# Fitting a minibinder to an Acinetobacter HEPN domain protein

The starting design is a 91-residue minibinder that lays two helices across a largely helical face of its target, a HEPN domain-containing protein from Acinetobacter.

Target sequence: MLLERMEALEFLEFSKKLDTSNEADARSCISRAYYCAYHEVKNFVEEDLNIDIDKVKGGSHERVSKTLLSEKTQRLKGLGYKMLTFHSRRVMADYHLADECHQSDADEAITECEKILKILDECKSKN

Starting binder sequence: NERLERRQARILRQMARVLAKFRRAVAATLRAIDALIAGDDEGVSEEIDAAQERRVRRSKRSVRRLQRRKMRLFKQAVRNWRKIQRVRRAQ

Co-folded model of the target and the binder:
Amino acid sequence: MLLERMEALEFLEFSKKLDTSNEADARSCISRAYYCAYHEVKNFVEEDLNIDIDKVKGGSHERVSKTLLSEKTQRLKGLGYKMLTFHSRRVMADYHLADECHQSDADEAITECEKILKILDECKSKN
Amino acid sequence: NERLERRQARILRQMARVLAKFRRAVAATLRAIDALIAGDDEGVSEEIDAAQERRVRRSKRSVRRLQRRKMRLFKQAVRNWRKIQRVRRAQ
């Protein structure tokens, strides 16, 4: 982790600077906000929960959300549901070019990323 | 030709309506997830926890159903558009 060239929060900062009245920018905003959340949540699961997600079946995104959904507390389950929903929105933004993508979709993605980061901070401060 | 054009317009209107429903379903799912997390903060009963998680799962099923409907309409739109293009090329 100390060898990373970039912090995941830089993705969210980039998302906030985009002109999301432009559809390509709105789609990029959703995608970058998702990856900020993904990397922060994956790091939390691996480092703070000490769970090896490589042993969970599925694609990399699915392994993170499945891990959280199997936890007993509603906060961690809720985080898992948030990641699962957010991943679906990212797939649509990146791949479903026939769908409309509105500025409000991008605004919602930024809000969800920030809520996820707040949840992570709250979980870490309990220790 | 005119029949195909009217069908295309109808499919596109249906897609717009389904997309609006999809957005509302996603918003409802996000609210249900927030409520589940808030219940954990307030120490609500196991019965309330289970009901809240069931609401999240129900909302997610609705989102998935609407996503499938969007994909089916998209396929219909593409297929009908190809028919329009074939008619236009046949002179």
């Amino acid at each position: 982790m100390l060898l990373e060239r970039m912090e995941a929060l830089e993705f969210l900062e980039f998302s906030k600077k985009l002109d999301t009245s432009n559809e390509a920018d709105a789609r990029s905003c959703i995608s970058r906000a998702y990856y900020c959340a993904y990397h922060e949540v994956k790091n939390f699961v691996e480092e703070d929960l000490n769970i090896d997600i490589d042993k969970v079946k599925g694609g990399s995104h699915e392994r993170v959300s499945k891990t959280l959904l199997s936890e007993k507390t509603q906060r961690l389950k809720g985080l898992g549901y948030k990641m699962l929903t957010f991943h679906s929105r990212r797939v649509m933004a990146d791949y479903h070019l026939a769908d409309e993508c509105h500025q409000s979709d991008a605004d919602e993605a930024i809000t969800e990323c920030e809520k996820i980061l707040k949840i992570l901070d709250e979980c870490k401060s309990k220790n | 030709n005119e029949r195909l054009e009217r069908r295309q317009a109808r499919i596109l209107r249906q897609m717009a309506r389904v997309l609006a429903k999809f957005r509302r379903a996603v918003a409802a799912t996000l609210r249900a997830i927030d409520a589940l997390i808030a219940g954990d903060d307030e120490g609500v009963s196991e019965e309330i926890d289970a009901a809240q998680e069931r609401r999240v799962r129900r909302s997610k099923r609705s989102v998935r159903r609407l996503q499938r409907r969007k994909m089916r309409l998209f396929k219909q739109a593409v297929r009908n558009w190809r028919k329009i293009q074939r008619v236009r090329r046949a002179q």

All structures and binding effects here are computed predictions, not laboratory measurements. Each variant mutates the binder and is compared with the reference, the best design so far.

## 1. E53A and R57Y

Problem: On helix 2, E53 forms a salt bridge with target K77, and both E53 and R57 hydrogen-bond to target Y81. Does binding survive E53A and R57Y intact?

Solution: No, predicted binding weakens sharply, and no reliable bound structure emerges. Lost polar contacts may be responsible, though neither mutation can be singled out.

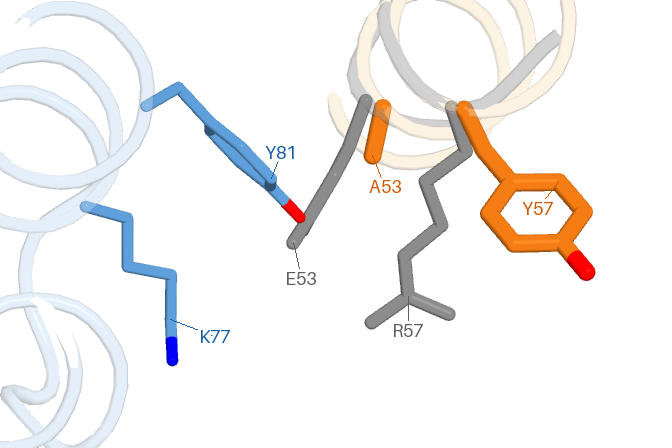
E53A and R57Y beside target K77 and Y81, with old side chains gray, new ones orange and target residues blue. Only one of the repeated predictions is pictured each time, with dashes for its possible hydrogen bonds; the text counts only contacts that most of the models share.

## 2. V56D and Q67G

Problem: On helix 2, V56 rests against target Y81, and Q67 hydrogen-bonds to target H96. Do V56D and Q67G loosen the binder's hold?

Solution: Yes, the modelled hold is greatly reduced, leaving the binder's placement uncertain. Burying a charge and putting flexible glycine in a helix could each contribute.

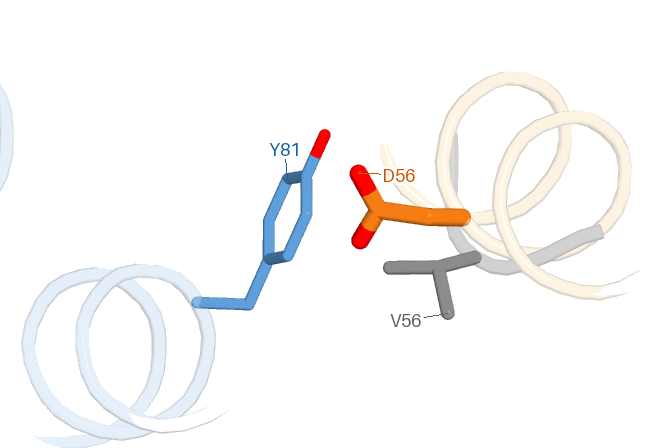
V56D near target Y81, overlaid on the reference pose.

## 3. D34N

Problem: D34, on helix 1, forms salt bridges with target K82 and K115 but lies near the target's negative E112. What's the verdict on D34N?

Solution: Strongly unfavourable, with much weaker predicted binding and no dependable pose. Asparagine is similar in size but neutral, so attraction to the lysines probably outweighs repulsion from E112.

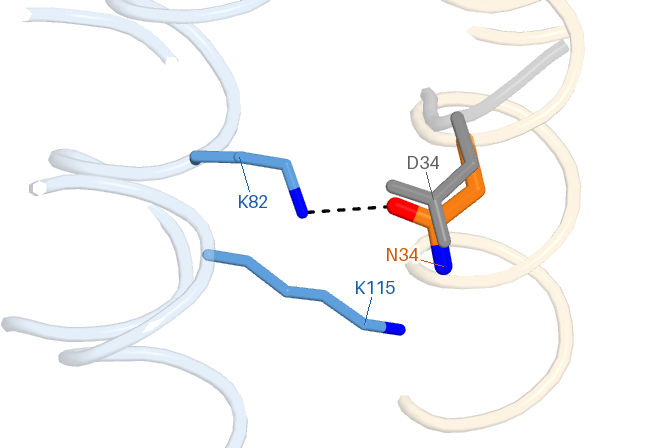
D34N beside target K82 and K115.

## 4. V56H

Problem: Return to V56 and its contact with target Y81. Does binding survive V56H intact?

Solution: No, it is predicted to weaken. Histidine still meets Y81, but binder D40 loses target Q74 and R75, and other contacts shift. A larger, more polar side chain may disturb the binder's seating.

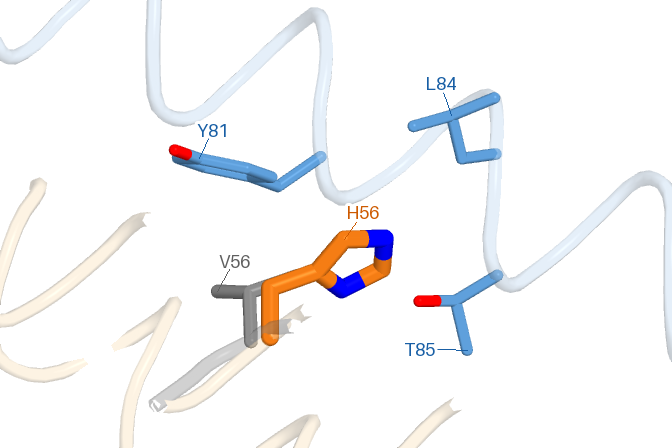
V56H near target Y81, L84 and T85, with the reference overlaid on the new pose.

## 5. I37R and E53L

Problem: I37, on helix 1, nestles against target R75, G78 and K82, while E53 engages target K77 and Y81. Do I37R and E53L reduce the hold?

Solution: Yes, the computed hold falls steeply, with no trustworthy placement. Arginine brings positive charge to a positive patch, and leucine cannot form a salt bridge; either could be costly.

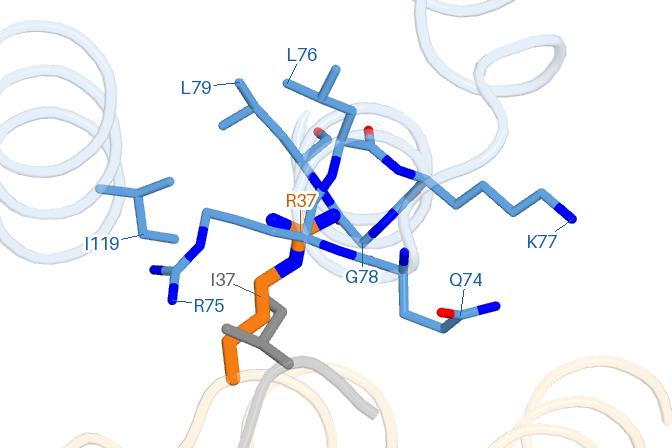
I37R near target R75, G78 and L79, overlaid on the reference pose.

## 6. E53Y

Problem: Now E53, the partner of target K77 and Y81, changes alone. What's the verdict on E53Y?

Solution: Very unfavourable: predicted binding is far weaker, and the pose is uncertain. Alanine, leucine and tyrosine all remove the carboxylate, suggesting that this group matters. The starting design remains the reference.

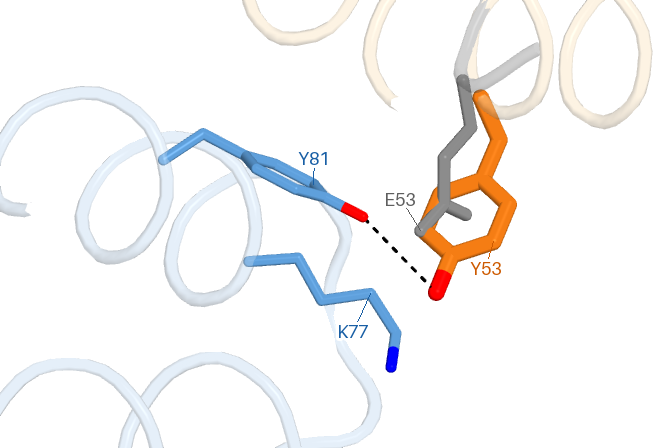
E53Y beside target K77 and Y81.

## 7. D40E and Q67L

Problem: D40, on helix 1, touches target Q74 and pairs with R75, while Q67 hydrogen-bonds to target H96. Does binding survive D40E and Q67L?

Solution: Yes, and it is predicted to improve, making this the new reference. E40 hydrogen-bonds to the target backbone at Q74 and R75, and L67 lies against target S88 and V91. Longer reach, nonpolar contact or both may help.

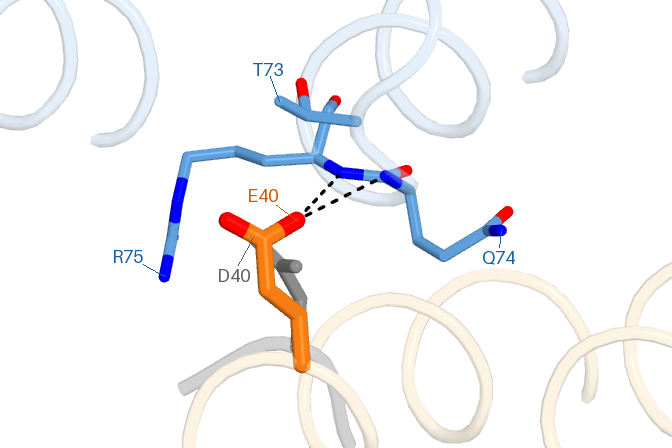
D40E beside target T73, Q74 and R75.

## 8. I37Y

Problem: I37 now sits against target R75 and G78. Does I37Y loosen the hold?

Solution: Yes, the expected hold is far weaker, and no convincing complex forms. Glycine lets a neighbouring helix approach closely, probably leaving too little room for tyrosine, as perhaps for arginine earlier.

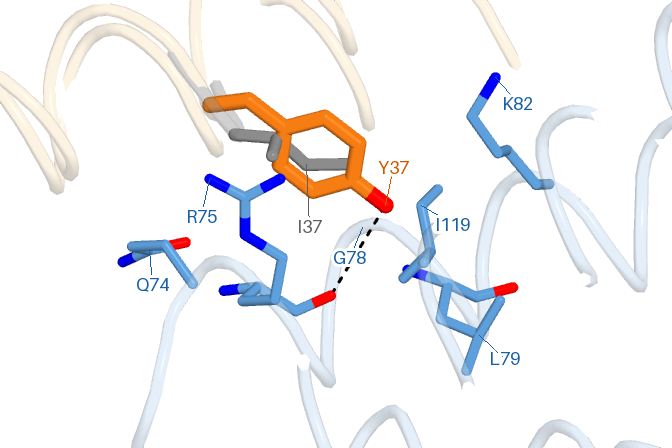
I37Y among target R75, G78, L79 and K82.

## 9. L67H

Problem: L67 contacts target S88 and V91. What's the verdict on L67H?

Solution: Unfavourable, with weaker predicted binding, so leucine stays. Histidine only grazes target M92 and H96, and binder L19 and F22 also lose contacts. This position seems to prefer a nonpolar side chain.

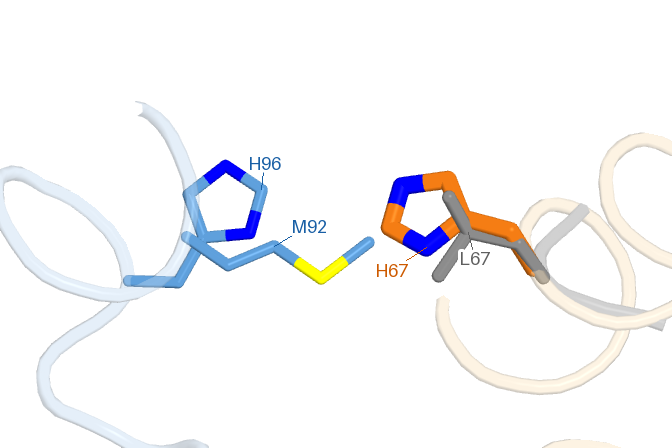
L67H near target M92 and H96, with the reference overlaid on the new pose.

## 10. D49N

Problem: D49, on helix 2, leans against target Q74. Does binding survive D49N intact?

Solution: Yes, predicted binding is essentially intact, and the reference stands. Asparagine keeps the Q74 contact, so the charge appears dispensable.

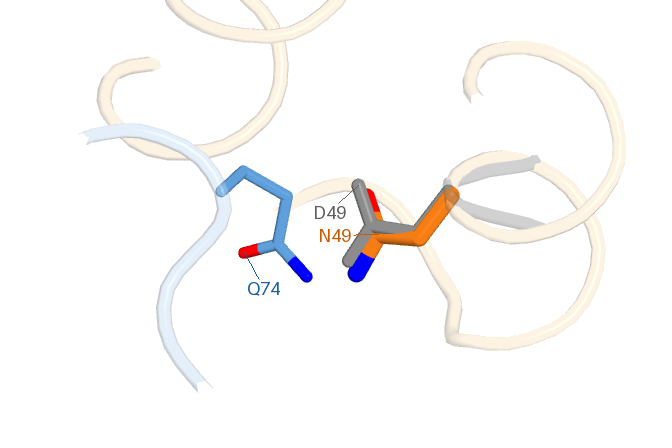
D49N beside target Q74.

## 11. E40L and F74V

Problem: E40 hydrogen-bonds to the target backbone at Q74 and R75, while binder F74, on helix 2, touches target A98. Do E40L and F74V reduce the hold?

Solution: Yes, the modelled hold is greatly reduced. Leucine stays against Q74 and R75 without the hydrogen bonds, and valine merely brushes target H96. Either loss could explain the decline.

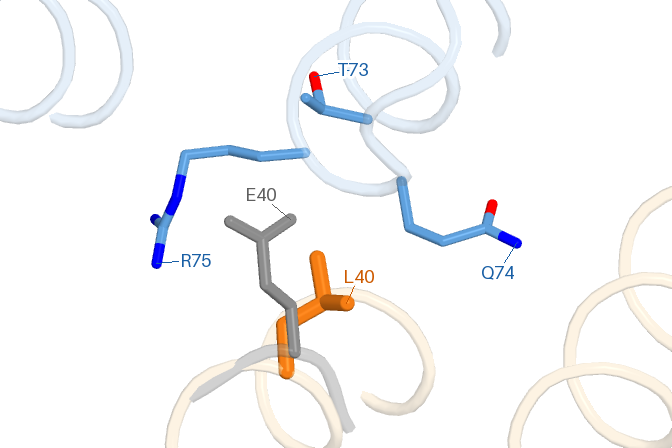
E40L beside target T73, Q74 and R75.

## 12. D49A

Problem: D49 still adjoins target Q74. What's the verdict on D49A?

Solution: Favourable: predicted binding improves, and this becomes the reference. Alanine keeps the contact, and binder E40 settles against Q74 too. Since asparagine changes little, the likely benefit is alanine's small size or helix preference, more than charge removal.

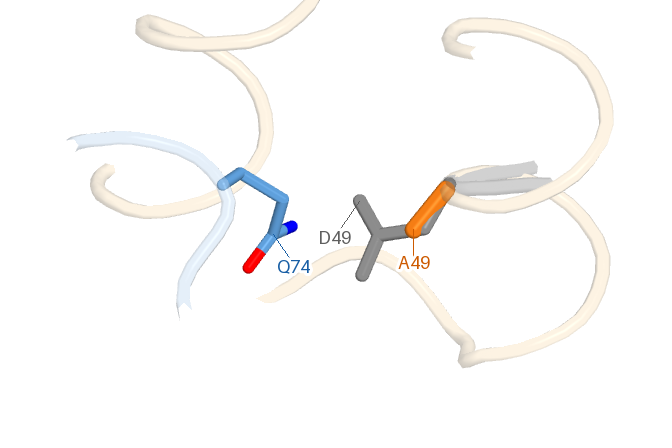
D49A beside target Q74.

## 13. L30S

Problem: L30, on helix 1, lies against target T85 and E112. Does binding survive L30S intact?

Solution: Yes, computed binding is about the same, and the reference keeps leucine. Serine hydrogen-bonds to E112, which may offset the lost packing.

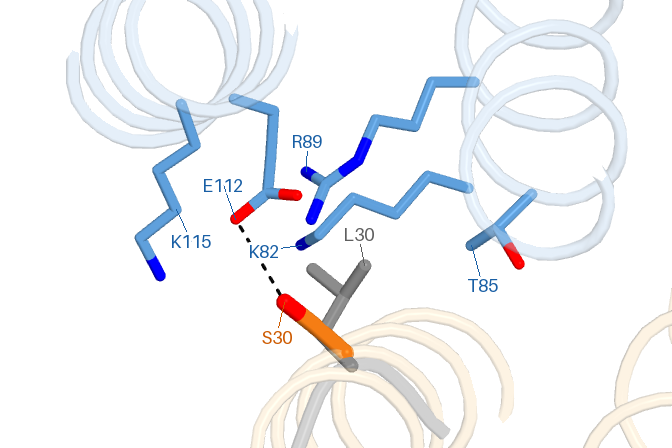
L30S among target T85, R89 and E112.

## 14. I33L

Problem: I33, on helix 1, fits against target G78, Y81 and K82. Does I33L loosen the hold?

Solution: Yes, the predicted hold drops sharply. Leucine meets the same residues, but binder L30 loses target T85 and binder L36 loses Y81. Isoleucine's branching may set the local fit, although the contacts hardly explain so large an effect.

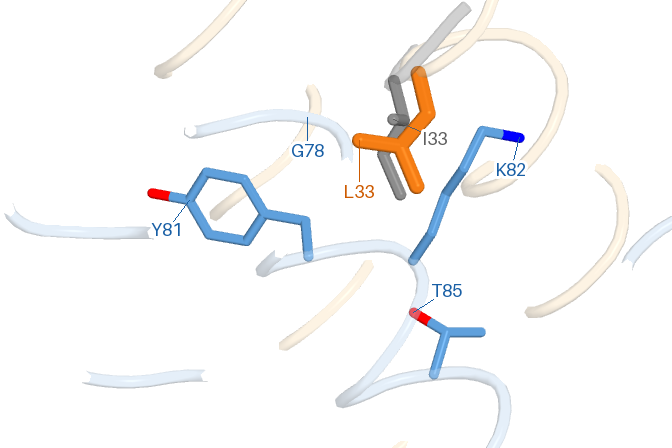
I33L among target G78, Y81, K82 and T85.

## 15. L67F

Problem: L67 now touches target S88, V91 and M92. What's the verdict on L67F?

Solution: Neutral. Predicted binding is about unchanged, and leucine stays. Phenylalanine rests against target M92 and H96, suggesting that another hydrophobic shape can serve where polar histidine does not.

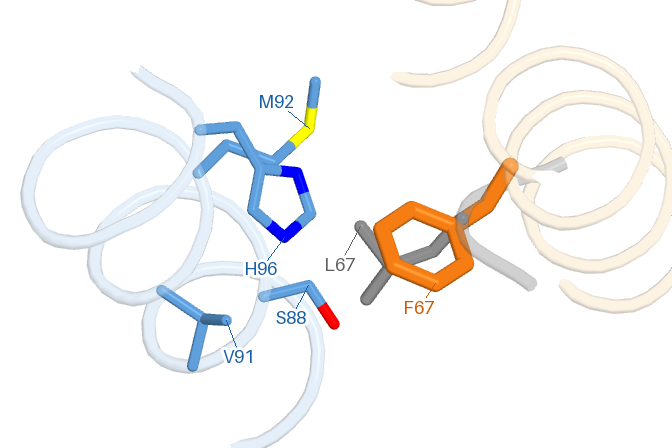
L67F among target S88, V91, M92 and H96.

## 16. K60L

Problem: K60, on helix 2, lies alongside target L84. Does binding survive K60L?

Solution: Yes, and modelled binding improves, giving a new reference. Leucine contacts target L84 and T85, while helix 1 contacts shift, bringing binder M15 against target L97. Leucine probably suits this surface by covering it without burying a charge.

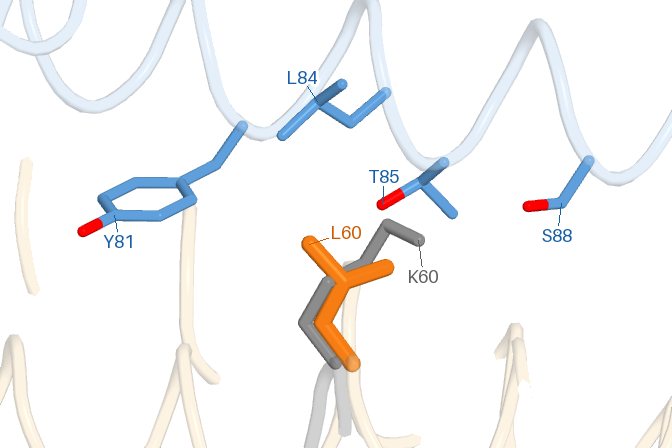
K60L among target Y81, L84, T85 and S88.

## 17. R57A

Problem: R57 lies against target Y81 and hydrogen-bonds to it. Does R57A reduce the hold?

Solution: No, the predicted hold is essentially unaffected, and the reference stands. Alanine scarcely reaches Y81, so arginine's contact seems optional. This points toward E53A in the first variant, though tyrosine at 57 is untested alone.

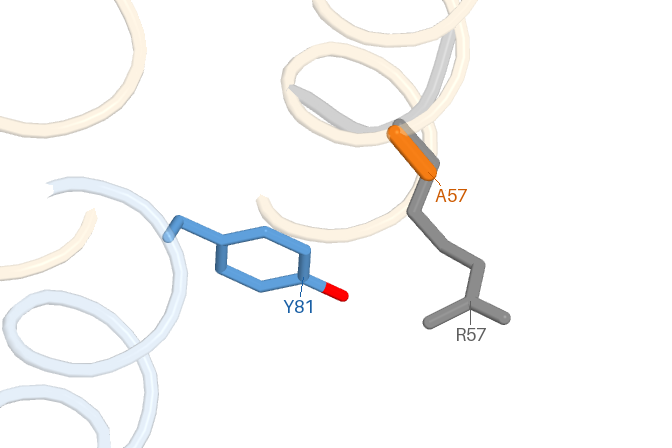
R57A beside target Y81.

## 18. F22H

Problem: F22, on helix 1, covers target S88, R89 and M92. What's the verdict on F22H?

Solution: Neutral, with similar computed binding, so phenylalanine stays. Histidine keeps the M92 contact and hydrogen-bonds to S88, plausibly compensating for reduced packing.

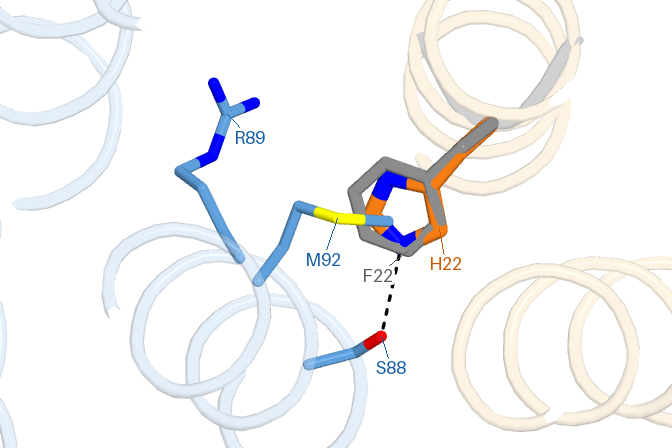
F22H near target S88, R89 and M92, with the reference overlaid on the new pose.

## 19. A16D

Problem: A16, on helix 1, only skims target E100. Does binding survive A16D intact?

Solution: Yes, predicted binding holds about steady, and the reference is unchanged. Aspartate also makes only glancing contact, probably too peripheral for the like charges to matter.

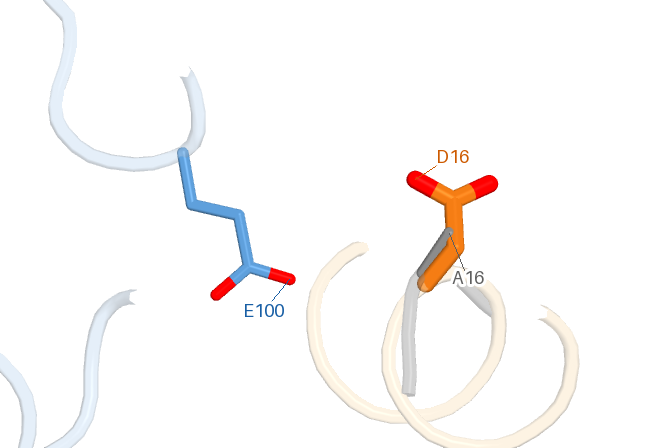
A16D near target E100.

## What this target wants from a binder

The best design carries D40E, D49A, K60L and Q67L. Its predicted binding is far better than the starting design's, and its interface is modelled with confidence.

Final binder sequence: NERLERRQARILRQMARVLAKFRRAVAATLRAIDALIAGEDEGVSEEIAAAQERRVRRSLRSVRRLLRRKMRLFKQAVRNWRKIQRVRRAQ

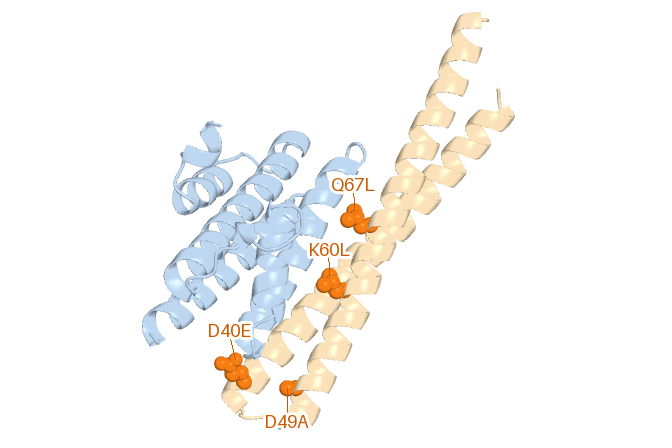
The final complex, with the target pale blue, the binder pale orange and the mutated side chains as orange spheres.

The predictions favour acidic side chains facing the target's positive patch: binder D34 with target K82 and K115, and binder E53 with target K77 and Y81. Glutamate at binder position 40 appears to suit target R75, though that evidence comes from paired mutations.

They also favour a close nonpolar fit around target G78 and Y81, supplied by binder I33, I37 and V56. Further along, the target surface from L84 to M92 prefers leucine at binder position 60 and leucine or phenylalanine at 67. Alanine suits position 49, while 16, 22, 30 and 57 tolerate the mutations tried.

For predicted binding, the changes to avoid are removing the charge at 34 or 53, adding bulk at 37, altering the branching at 33, and placing polar side chains at 56 or 67.